A protein surface that mixes exposed hydrophobic side chains with many carboxylates poses an awkward chemical problem. Covering the greasy parts releases water, but the acids beside them pay a penalty if they lose their own water and get nothing in return. The acyl carrier protein of Spiroplasma presents such a site, with leucine, methionine and isoleucine set among aspartates, a glutamate and a couple of lysines.

The target sequence is: MDVLTEIRKVLKERGVSKQVDLNTEFKALGLDSLDLMDLVIEAEKKFGIKISDDKLMDIKTVADLVKIIEEVKK

The starting design is a helical minibinder of 83 residues: NDNLTPEEKYERARSNLLGGVRAYAFHQRMFAKELTEAIDRGGSGAEKRRIIDKYAAILARGERQLPRLLADYLEAAAQAIVN

In silico complex, binder last:
Amino acid sequence: MDVLTEIRKVLKERGVSKQVDLNTEFKALGLDSLDLMDLVIEAEKKFGIKISDDKLMDIKTVADLVKIIEEVKK
Amino acid sequence: NDNLTPEEKYERARSNLLGGVRAYAFHQRMFAKELTEAIDRGGSGAEKRRIIDKYAAILARGERQLPRLLADYLEAAAQAIVN
């Protein structure tokens, strides 16, 4: 299951109507860091993983999150 | 969704509470990190004020949510024990 595709679904469920791709910044979607943490928690549930908070401190783009999820899934 | 068992409702409420606590603690750390970095680079008073105002809003939102998440958890736990 493609990580980017699942991230798009979660964002759509949270009311994000804009087109989302890898270089999209979460700030450009109107999401603050509390919103990002909620997204991460939903992603953890969806992929059955746990992402350390230290990995989340510098996330800016969708690609940053996708990379972390793919690394943890391994 | 009300099709969940009492045990599933308990697990959902527990997860929501723990997620809220985690998010609050994370933002306390992010505040400390961003403010320390601004101080270390000689940032302006306006820059430091912006960081303080940003995290004050985020943490206030988290503080308002936590009592509700705790109440939902305790209610769901009580219902799971009864069943």
């Amino acid at each position: 299951m493609d990580v980017l595709t699942e991230i798009r679904k979660v964002l759509k469920e949270r009311g994000v109507s804009k087109q989302v791709d890898l270089n999209t910044e979460f700030k450009a979607l109107g999401l603050d860091s509390l919103d990002l943490m909620d997204l991460v928690i939903e992603a953890e549930k969806k992929f059955g993983i746990k992402i350390s908070d230290d990995k989340l401190m510098d996330i800016k783009t969708v690609a940053d999150l996708v990379k972390i999820i793919e690394e943890v899934k391994k | 969704n009300d099709n969940l068992t009492p045990e599933e409702k308990y697990e959902r409420a527990r997860s929501n509470l723990l997620g809220g606590v985690r998010a609050y603690a994370f933002h306390q750390r992010m505040f400390a990190k961003e403010l320390t970095e601004a101080i270390d680079r000689g940032g302006s008073g306006a820059e430091k004020r912006r960081i303080i105002d940003k995290y004050a809003a985020i943490l206030a939102r988290g503080e308002r949510q936590l009592p509700r998440l705790l109440a939902d958890y305790l209610e769901a736990a009580a219902q799971a024990i009864v069943n």

All structures and outcomes here come from computed predictions of the interface, not from measurement. Each trial makes one or two replacements in the working design, the best so far, and is judged against it. The starting design cannot be placed on the target with any certainty.

The first trial, E37Q, is predicted to be tolerated, with no real gain. It removes a negative charge from the binder's first helix, but Gln37 finds no lasting partner on the target. The starting design stays.

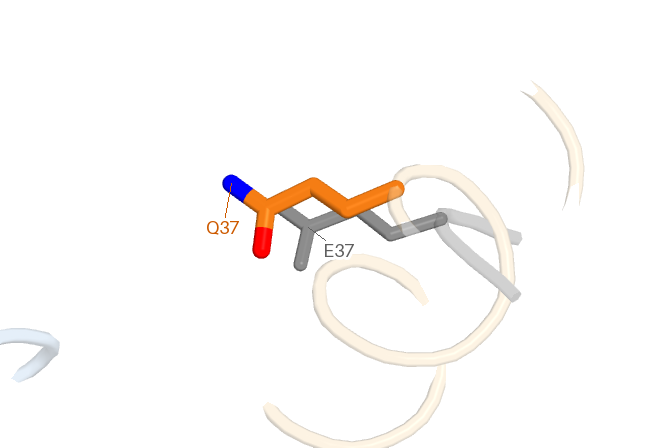
E37Q, with no target residue near enough to draw; close-ups show the old side chain in gray, the new one in orange and target residues in blue. Only one of the repeated predictions is pictured each time, with dashes for its possible hydrogen bonds; the discussion ignores those that don't recur across predictions.

S15E is computed to be neutral. It adds an acid to the first helix and leaves the binding geometry uncertain, so it is not kept.

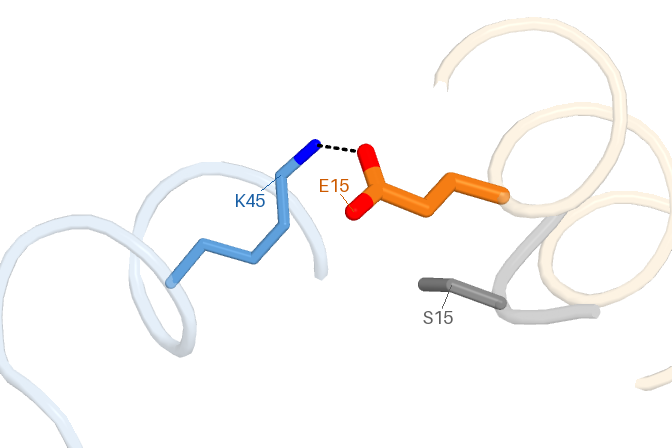
S15E, shown with the target's Lys45.

G62A is predicted to boost binding greatly. The binder now has a defined position, with Ala62 on its second helix resting against the target's Leu34. The added methyl group probably supplies a small hydrophobic contact, and alanine also favors a helix more than glycine does. This becomes the working design.

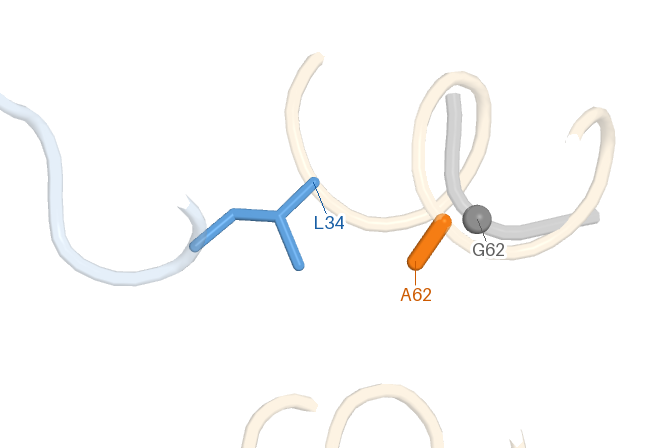
G62A, shown with the target's Leu34.

The pair F26G and A62T is predicted to be severely damaging. Binder Phe26, on the first helix, had been lying across the target's Met37, Asp53, Leu56 and Met57, and now no reliable complex emerges. Losing that ring is a plausible cause, but a branched threonine may also fit poorly where Ala62 met target Leu34. Both replacements are dropped.

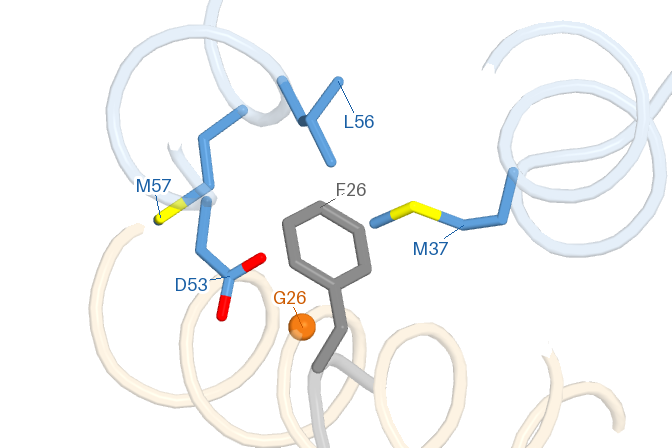
F26G, shown with the target's Met37, Asp53, Leu56 and Met57.

E11R is expected to leave affinity about where it is. Neither glutamate nor arginine at this first-helix position keeps hold of the target, which suggests that positive charge without a partner does little. The working design is unchanged.

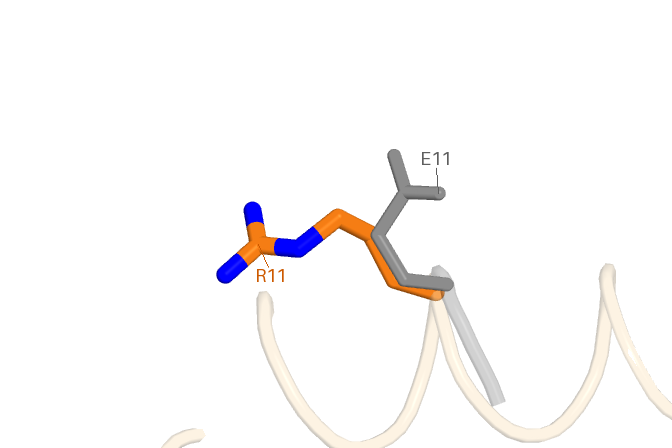
E11R, with no target residue close enough to appear.

Together, A23L and H27E are computed to be unfavorable. On the first helix, Leu23 keeps alanine's contact with target Met37 and also reaches Leu34, which binder Ala62 stops touching. Binder His27 had hydrogen bonded to the target's Ser33 side chain and to the backbone of Ser33 and Leu34; Glu27 retains all but the Ser33 backbone bond.

Elsewhere, binder Arg22 settles against target Asp53, binder Arg29 moves its salt bridge from Asp53 to Asp54, and binder Lys33 pairs with target Asp58. Crowding near Leu34 or the added acid may outweigh those gains, and the pair is discarded.

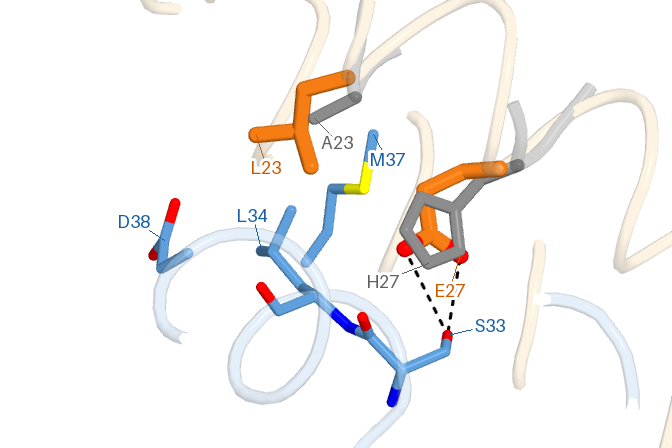
H27E and A23L, shown with the target's Ser33, Leu34, Met37 and Asp38.

M30G is predicted to be tolerated. Binder Met30's contact with target Met57 disappears, as does the bond from binder His27 to the backbone of target Ser33. Both seem dispensable here, but with nothing gained, Met30 stays.

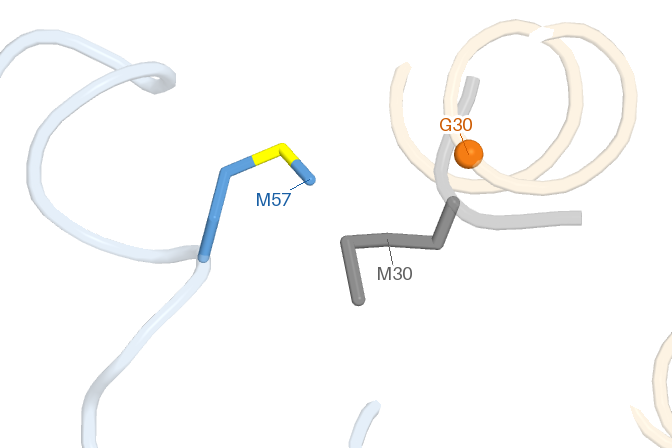
M30G, shown with the target's Met57.

Combining S15A with F26R is expected to reduce affinity sharply. The binder again has no dependable placement, and the pair is set aside. Its Ser15 only grazed target Lys45, whereas Phe26 covered a largely hydrophobic patch that would suit a charged arginine poorly. That makes F26R the likelier cause, though it is not tested alone.

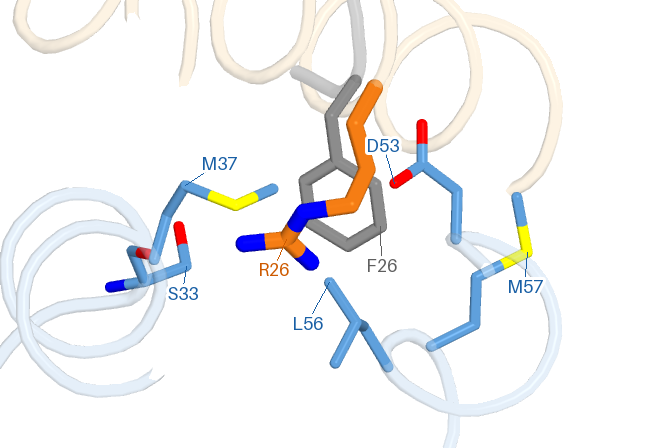
F26R, with the variant laid onto the earlier design's pose beside the target's Ser33, Met37, Asp53, Leu56 and Met57.

R61M with A62G is predicted to diminish binding. Binder Arg61 had formed salt bridges with the target's Asp32 and Asp35 while leaning on Leu34. Met61 only brushes that leucine, Gly62 loses it, and binder Ala23 leaves target Met37. New contacts from binder Arg22, Lys33 and Ile58 to target Asp53, Asp58 and Leu34, respectively, apparently fail to compensate. Neither replacement is kept.

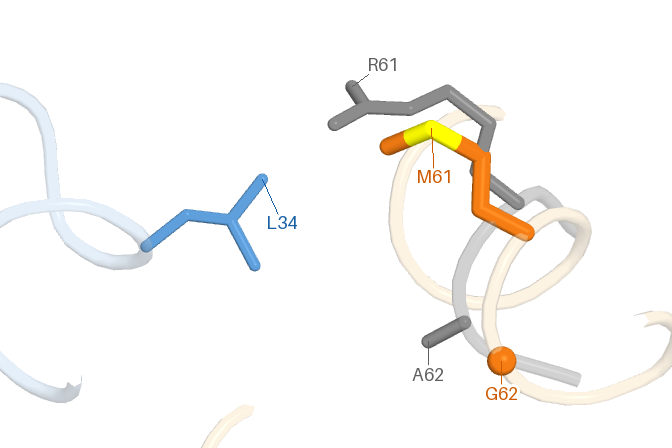
R61M and A62G near the target's Leu34, with the old binder laid onto the new pose.

G19F and R22I, both on the first helix, are computed to be strongly unfavorable as a pair, and are dropped. Binder Arg22 had paired with target Glu44 and Asp53 and hydrogen bonded to the Ile51 backbone, despite the like charge of nearby Lys50. Isoleucine can do none of that, and phenylalanine may not fit where Gly19 skimmed target Ile41. Either could explain why the variant has no clear position.

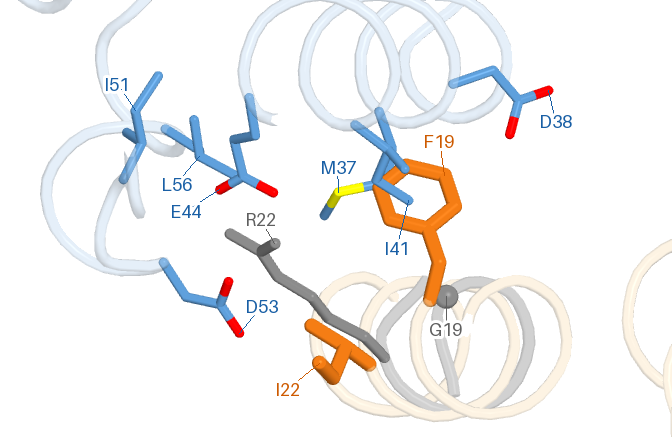
R22I and G19F, with the variant laid onto the earlier design's pose beside the target's Met37, Asp38, Ile41, Glu44, Ile51, Asp53 and Leu56.

On its own, R61L is computed to be unfavorable. Leucine cannot pair with target Asp32 and Asp35 and scarcely reaches Leu34, and binder His27 loses its bond to the target's Ser33 backbone. With binder Ala62 intact this time, the result points to Arg61 itself, probably because its long chain and charged tip serve both the leucine and the acids. The arginine stays.

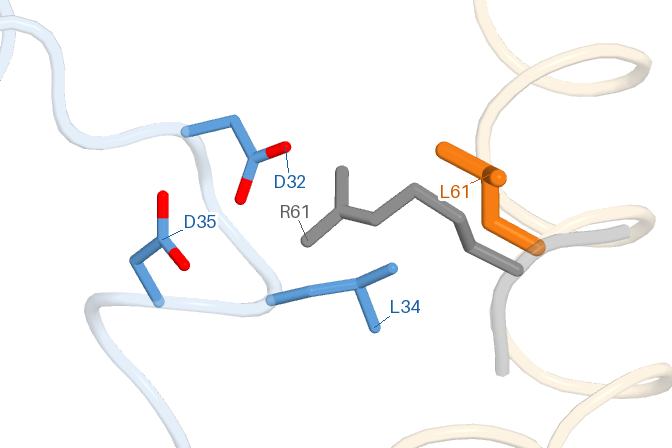
R61L, shown with the target's Asp32, Leu34 and Asp35.

I58N is predicted to be highly damaging and is rejected. Ile58, on the binder's second helix, had only brushed target Asp32, Ser33 and Leu34, yet with asparagine the placement becomes uncertain. Such light contacts do not explain so large a loss; perhaps asparagine unsettles the helix.

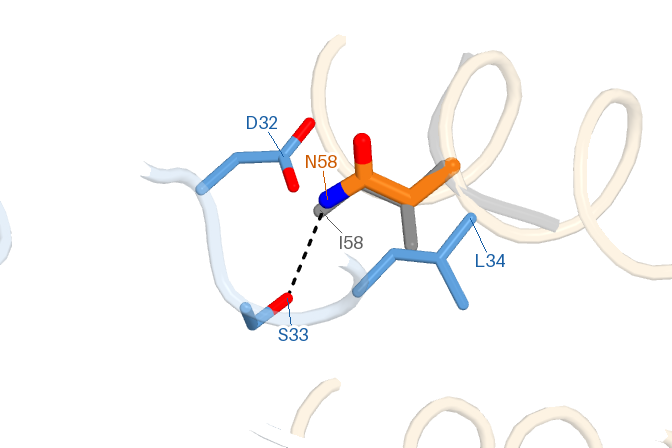
I58N, shown with the target's Asp32, Ser33 and Leu34.

H27N is expected to enhance affinity greatly. Binder Asn27 keeps the hydrogen bond to the target's Ser33 side chain while giving up histidine's backbone bonds. Binder Arg22 settles on target Asp53, Arg29 switches from target Asp53 to Asp54, and Lys33 pairs with target Asp58. Those shifts also accompanied A23L with H27E, so they are unlikely to be the whole explanation; a compact, neutral amide may simply fit better here. Asn27 joins the working design.

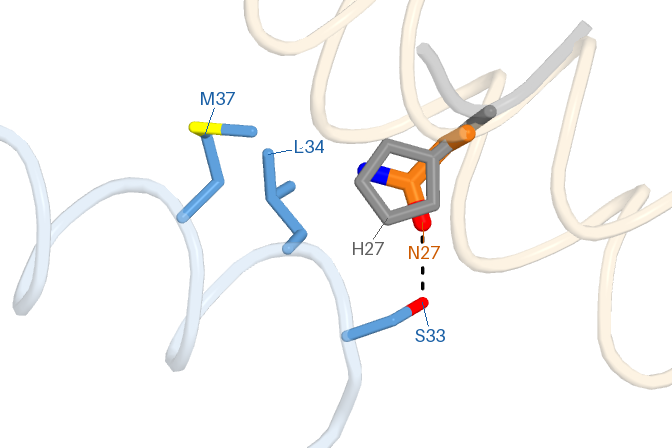
H27N, shown with the target's Ser33, Leu34 and Met37.

Y55F with P67A is predicted to be advantageous, and both are carried forward. Binder Phe55 grazes target Ser33 just as tyrosine did, and position 67 has no lasting target contact, but binder Gln65 gains a hydrogen bond to target Asp38. Removing proline may make the second helix more regular, though the two replacements' contributions cannot be separated.

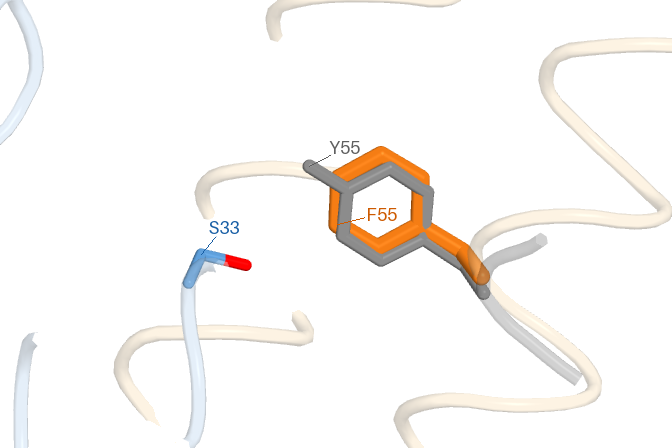
Y55F, shown with the target's Ser33.

A23Y and F55L together are predicted to diminish binding severely. No trustworthy arrangement remains, and both are discarded. Tyrosine may be too bulky where binder Ala23 met target Met37, while losing the Phe55 ring near target Ser33 could disturb the binder's own packing.

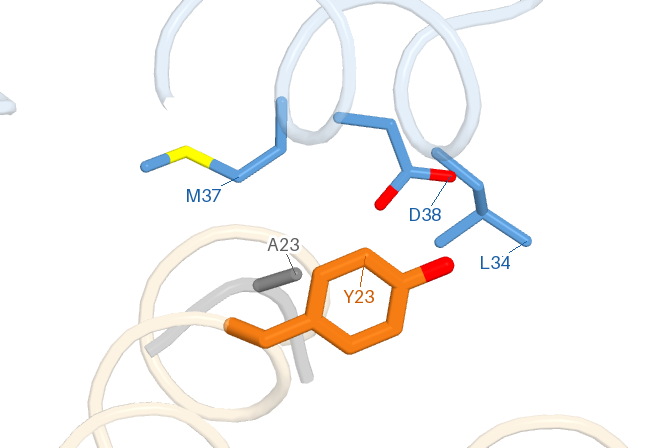
A23Y, shown with the target's Leu34, Met37 and Asp38.

N27W is computed to be very unfavorable. Tryptophan spreads over target Ser33, Leu34 and Met37 but lacks asparagine's hydrogen bond to Ser33. Binder Arg22 loses target Asp53, which now meets binder Arg29 and Met30, and the binder's Ser15 backbone bonds to target Lys45. The large ring seems to push the interface into a poorer arrangement, so Asn27 stays.

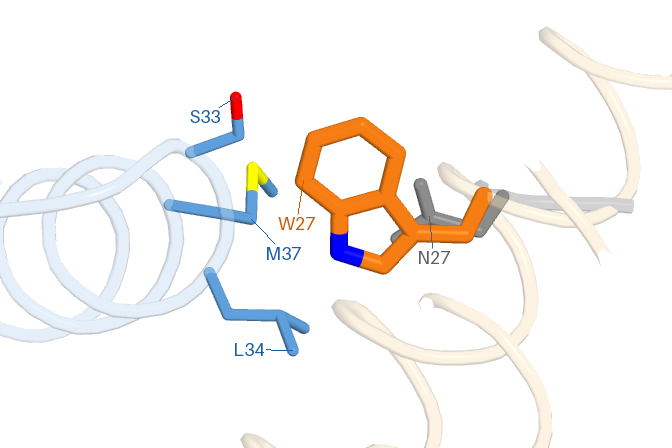
N27W near the target's Ser33, Leu34 and Met37, with the old binder laid onto the new pose.

Pairing N16S with A62L is expected to reduce affinity steeply. Serine loses the hydrogen bond from binder Asn16 to target Lys45. Binder Leu62 still meets target Leu34, but binder Ile58 and Gln65 part from target Asp32 and Asp38, respectively. The lost bonds and leucine's bulk may both matter, and neither replacement is retained.

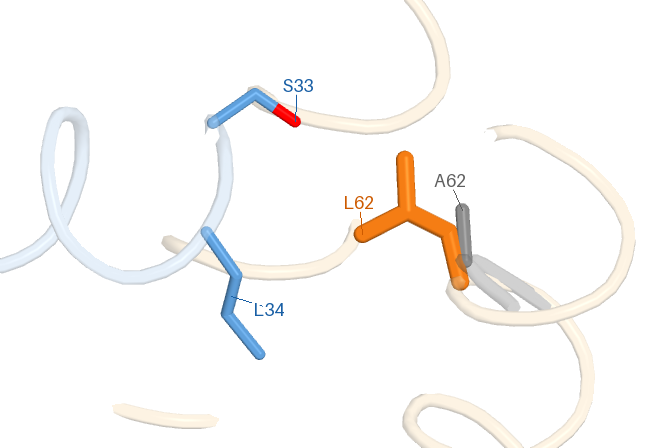
A62L near the target's Ser33 and Leu34, with the old binder laid onto the new pose.

F55Y with I58R is predicted to be damaging. Binder position 55 still skims target Ser33. Where binder Ile58 rested on target Asp32, arginine adds a salt bridge to it, a hydrogen bond to Ser33 and contact with Leu34. These apparent gains do not explain the outcome, and the working design stands.

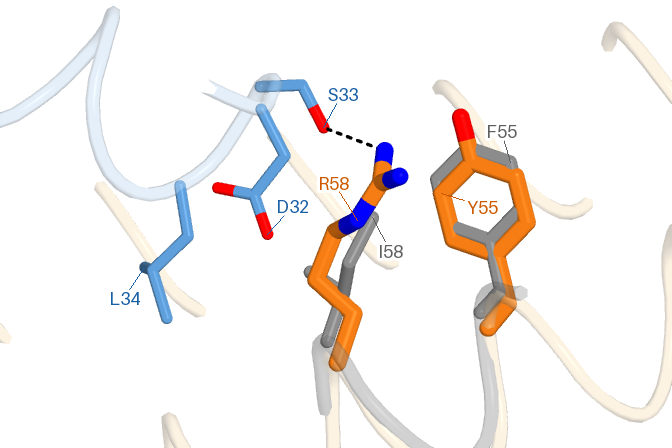
I58R and F55Y, shown with the target's Asp32, Ser33 and Leu34.

R61E combined with A62L is computed to be highly unfavorable. Both new side chains touch target Leu34, but the salt bridges to Asp32 and Asp35 vanish, and glutamate probably repels those acids. Binder Gln65 again loses target Asp38, hinting that Leu62 displaces the helix. The pair is rejected.

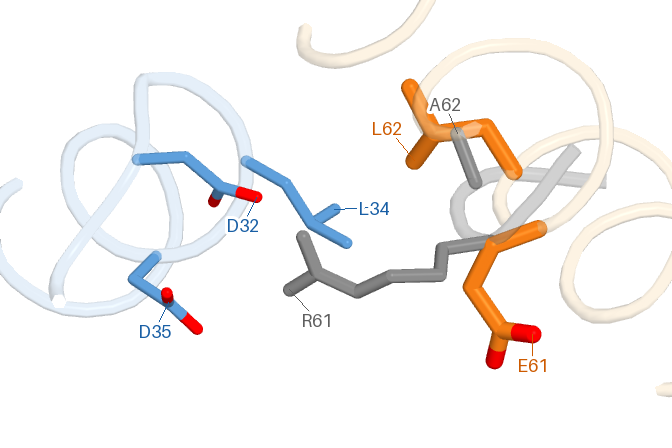
R61E and A62L, shown with the target's Asp32, Leu34 and Asp35.

The best design overall carries G62A, H27N, Y55F and P67A. It has a confidently modelled interface and is predicted to bind far better than the start.

Its sequence is: NDNLTPEEKYERARSNLLGGVRAYAFNQRMFAKELTEAIDRGGSGAEKRRIIDKFAAILARAERQLARLLADYLEAAAQAIVN

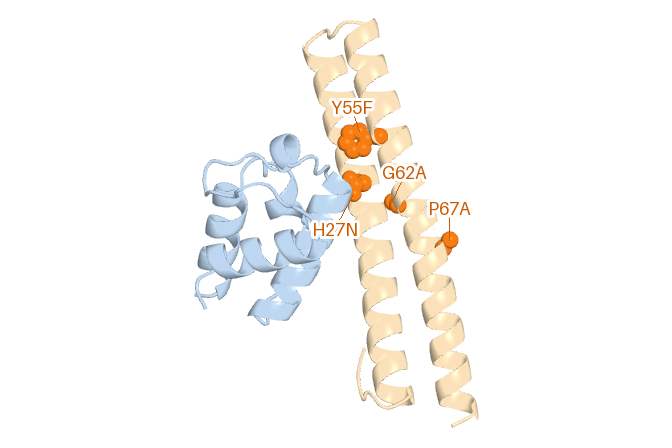
The final complex, with the target in pale blue, the binder in pale orange and the side chains changed by H27N, Y55F, G62A and P67A as orange spheres.

For this target, the predictions favor a hydrophobic center flanked by well-placed positive charges. Binder Phe26 covers target Met37, Leu56 and Met57, while small alanines at binder positions 23 and 62 meet Met37 and Leu34. Binder Arg61, the best-supported charge, pairs with target Asp32 and Asp35. Binder Arg22 serves target Glu44 and Asp53, and binder Arg29 and Lys33 reach Asp54 and Asp58, respectively. The predictions also favor a compact asparagine at 27 for target Ser33, isoleucine at 58, and Phe55 together with Ala67, with binder Asn16 and Gln65 adding hydrogen bonds to target Lys45 and Asp38.

They argue against removing Arg61 or putting tryptophan at 27 and, on the weaker evidence of paired replacements, against losing Phe26 or Arg22 or adding bulk at 19, 23 and 62. Extra contacts alone do not ensure a predicted gain, and around the target's Ser33 and Leu34 a modest side chain often fares better than a large one.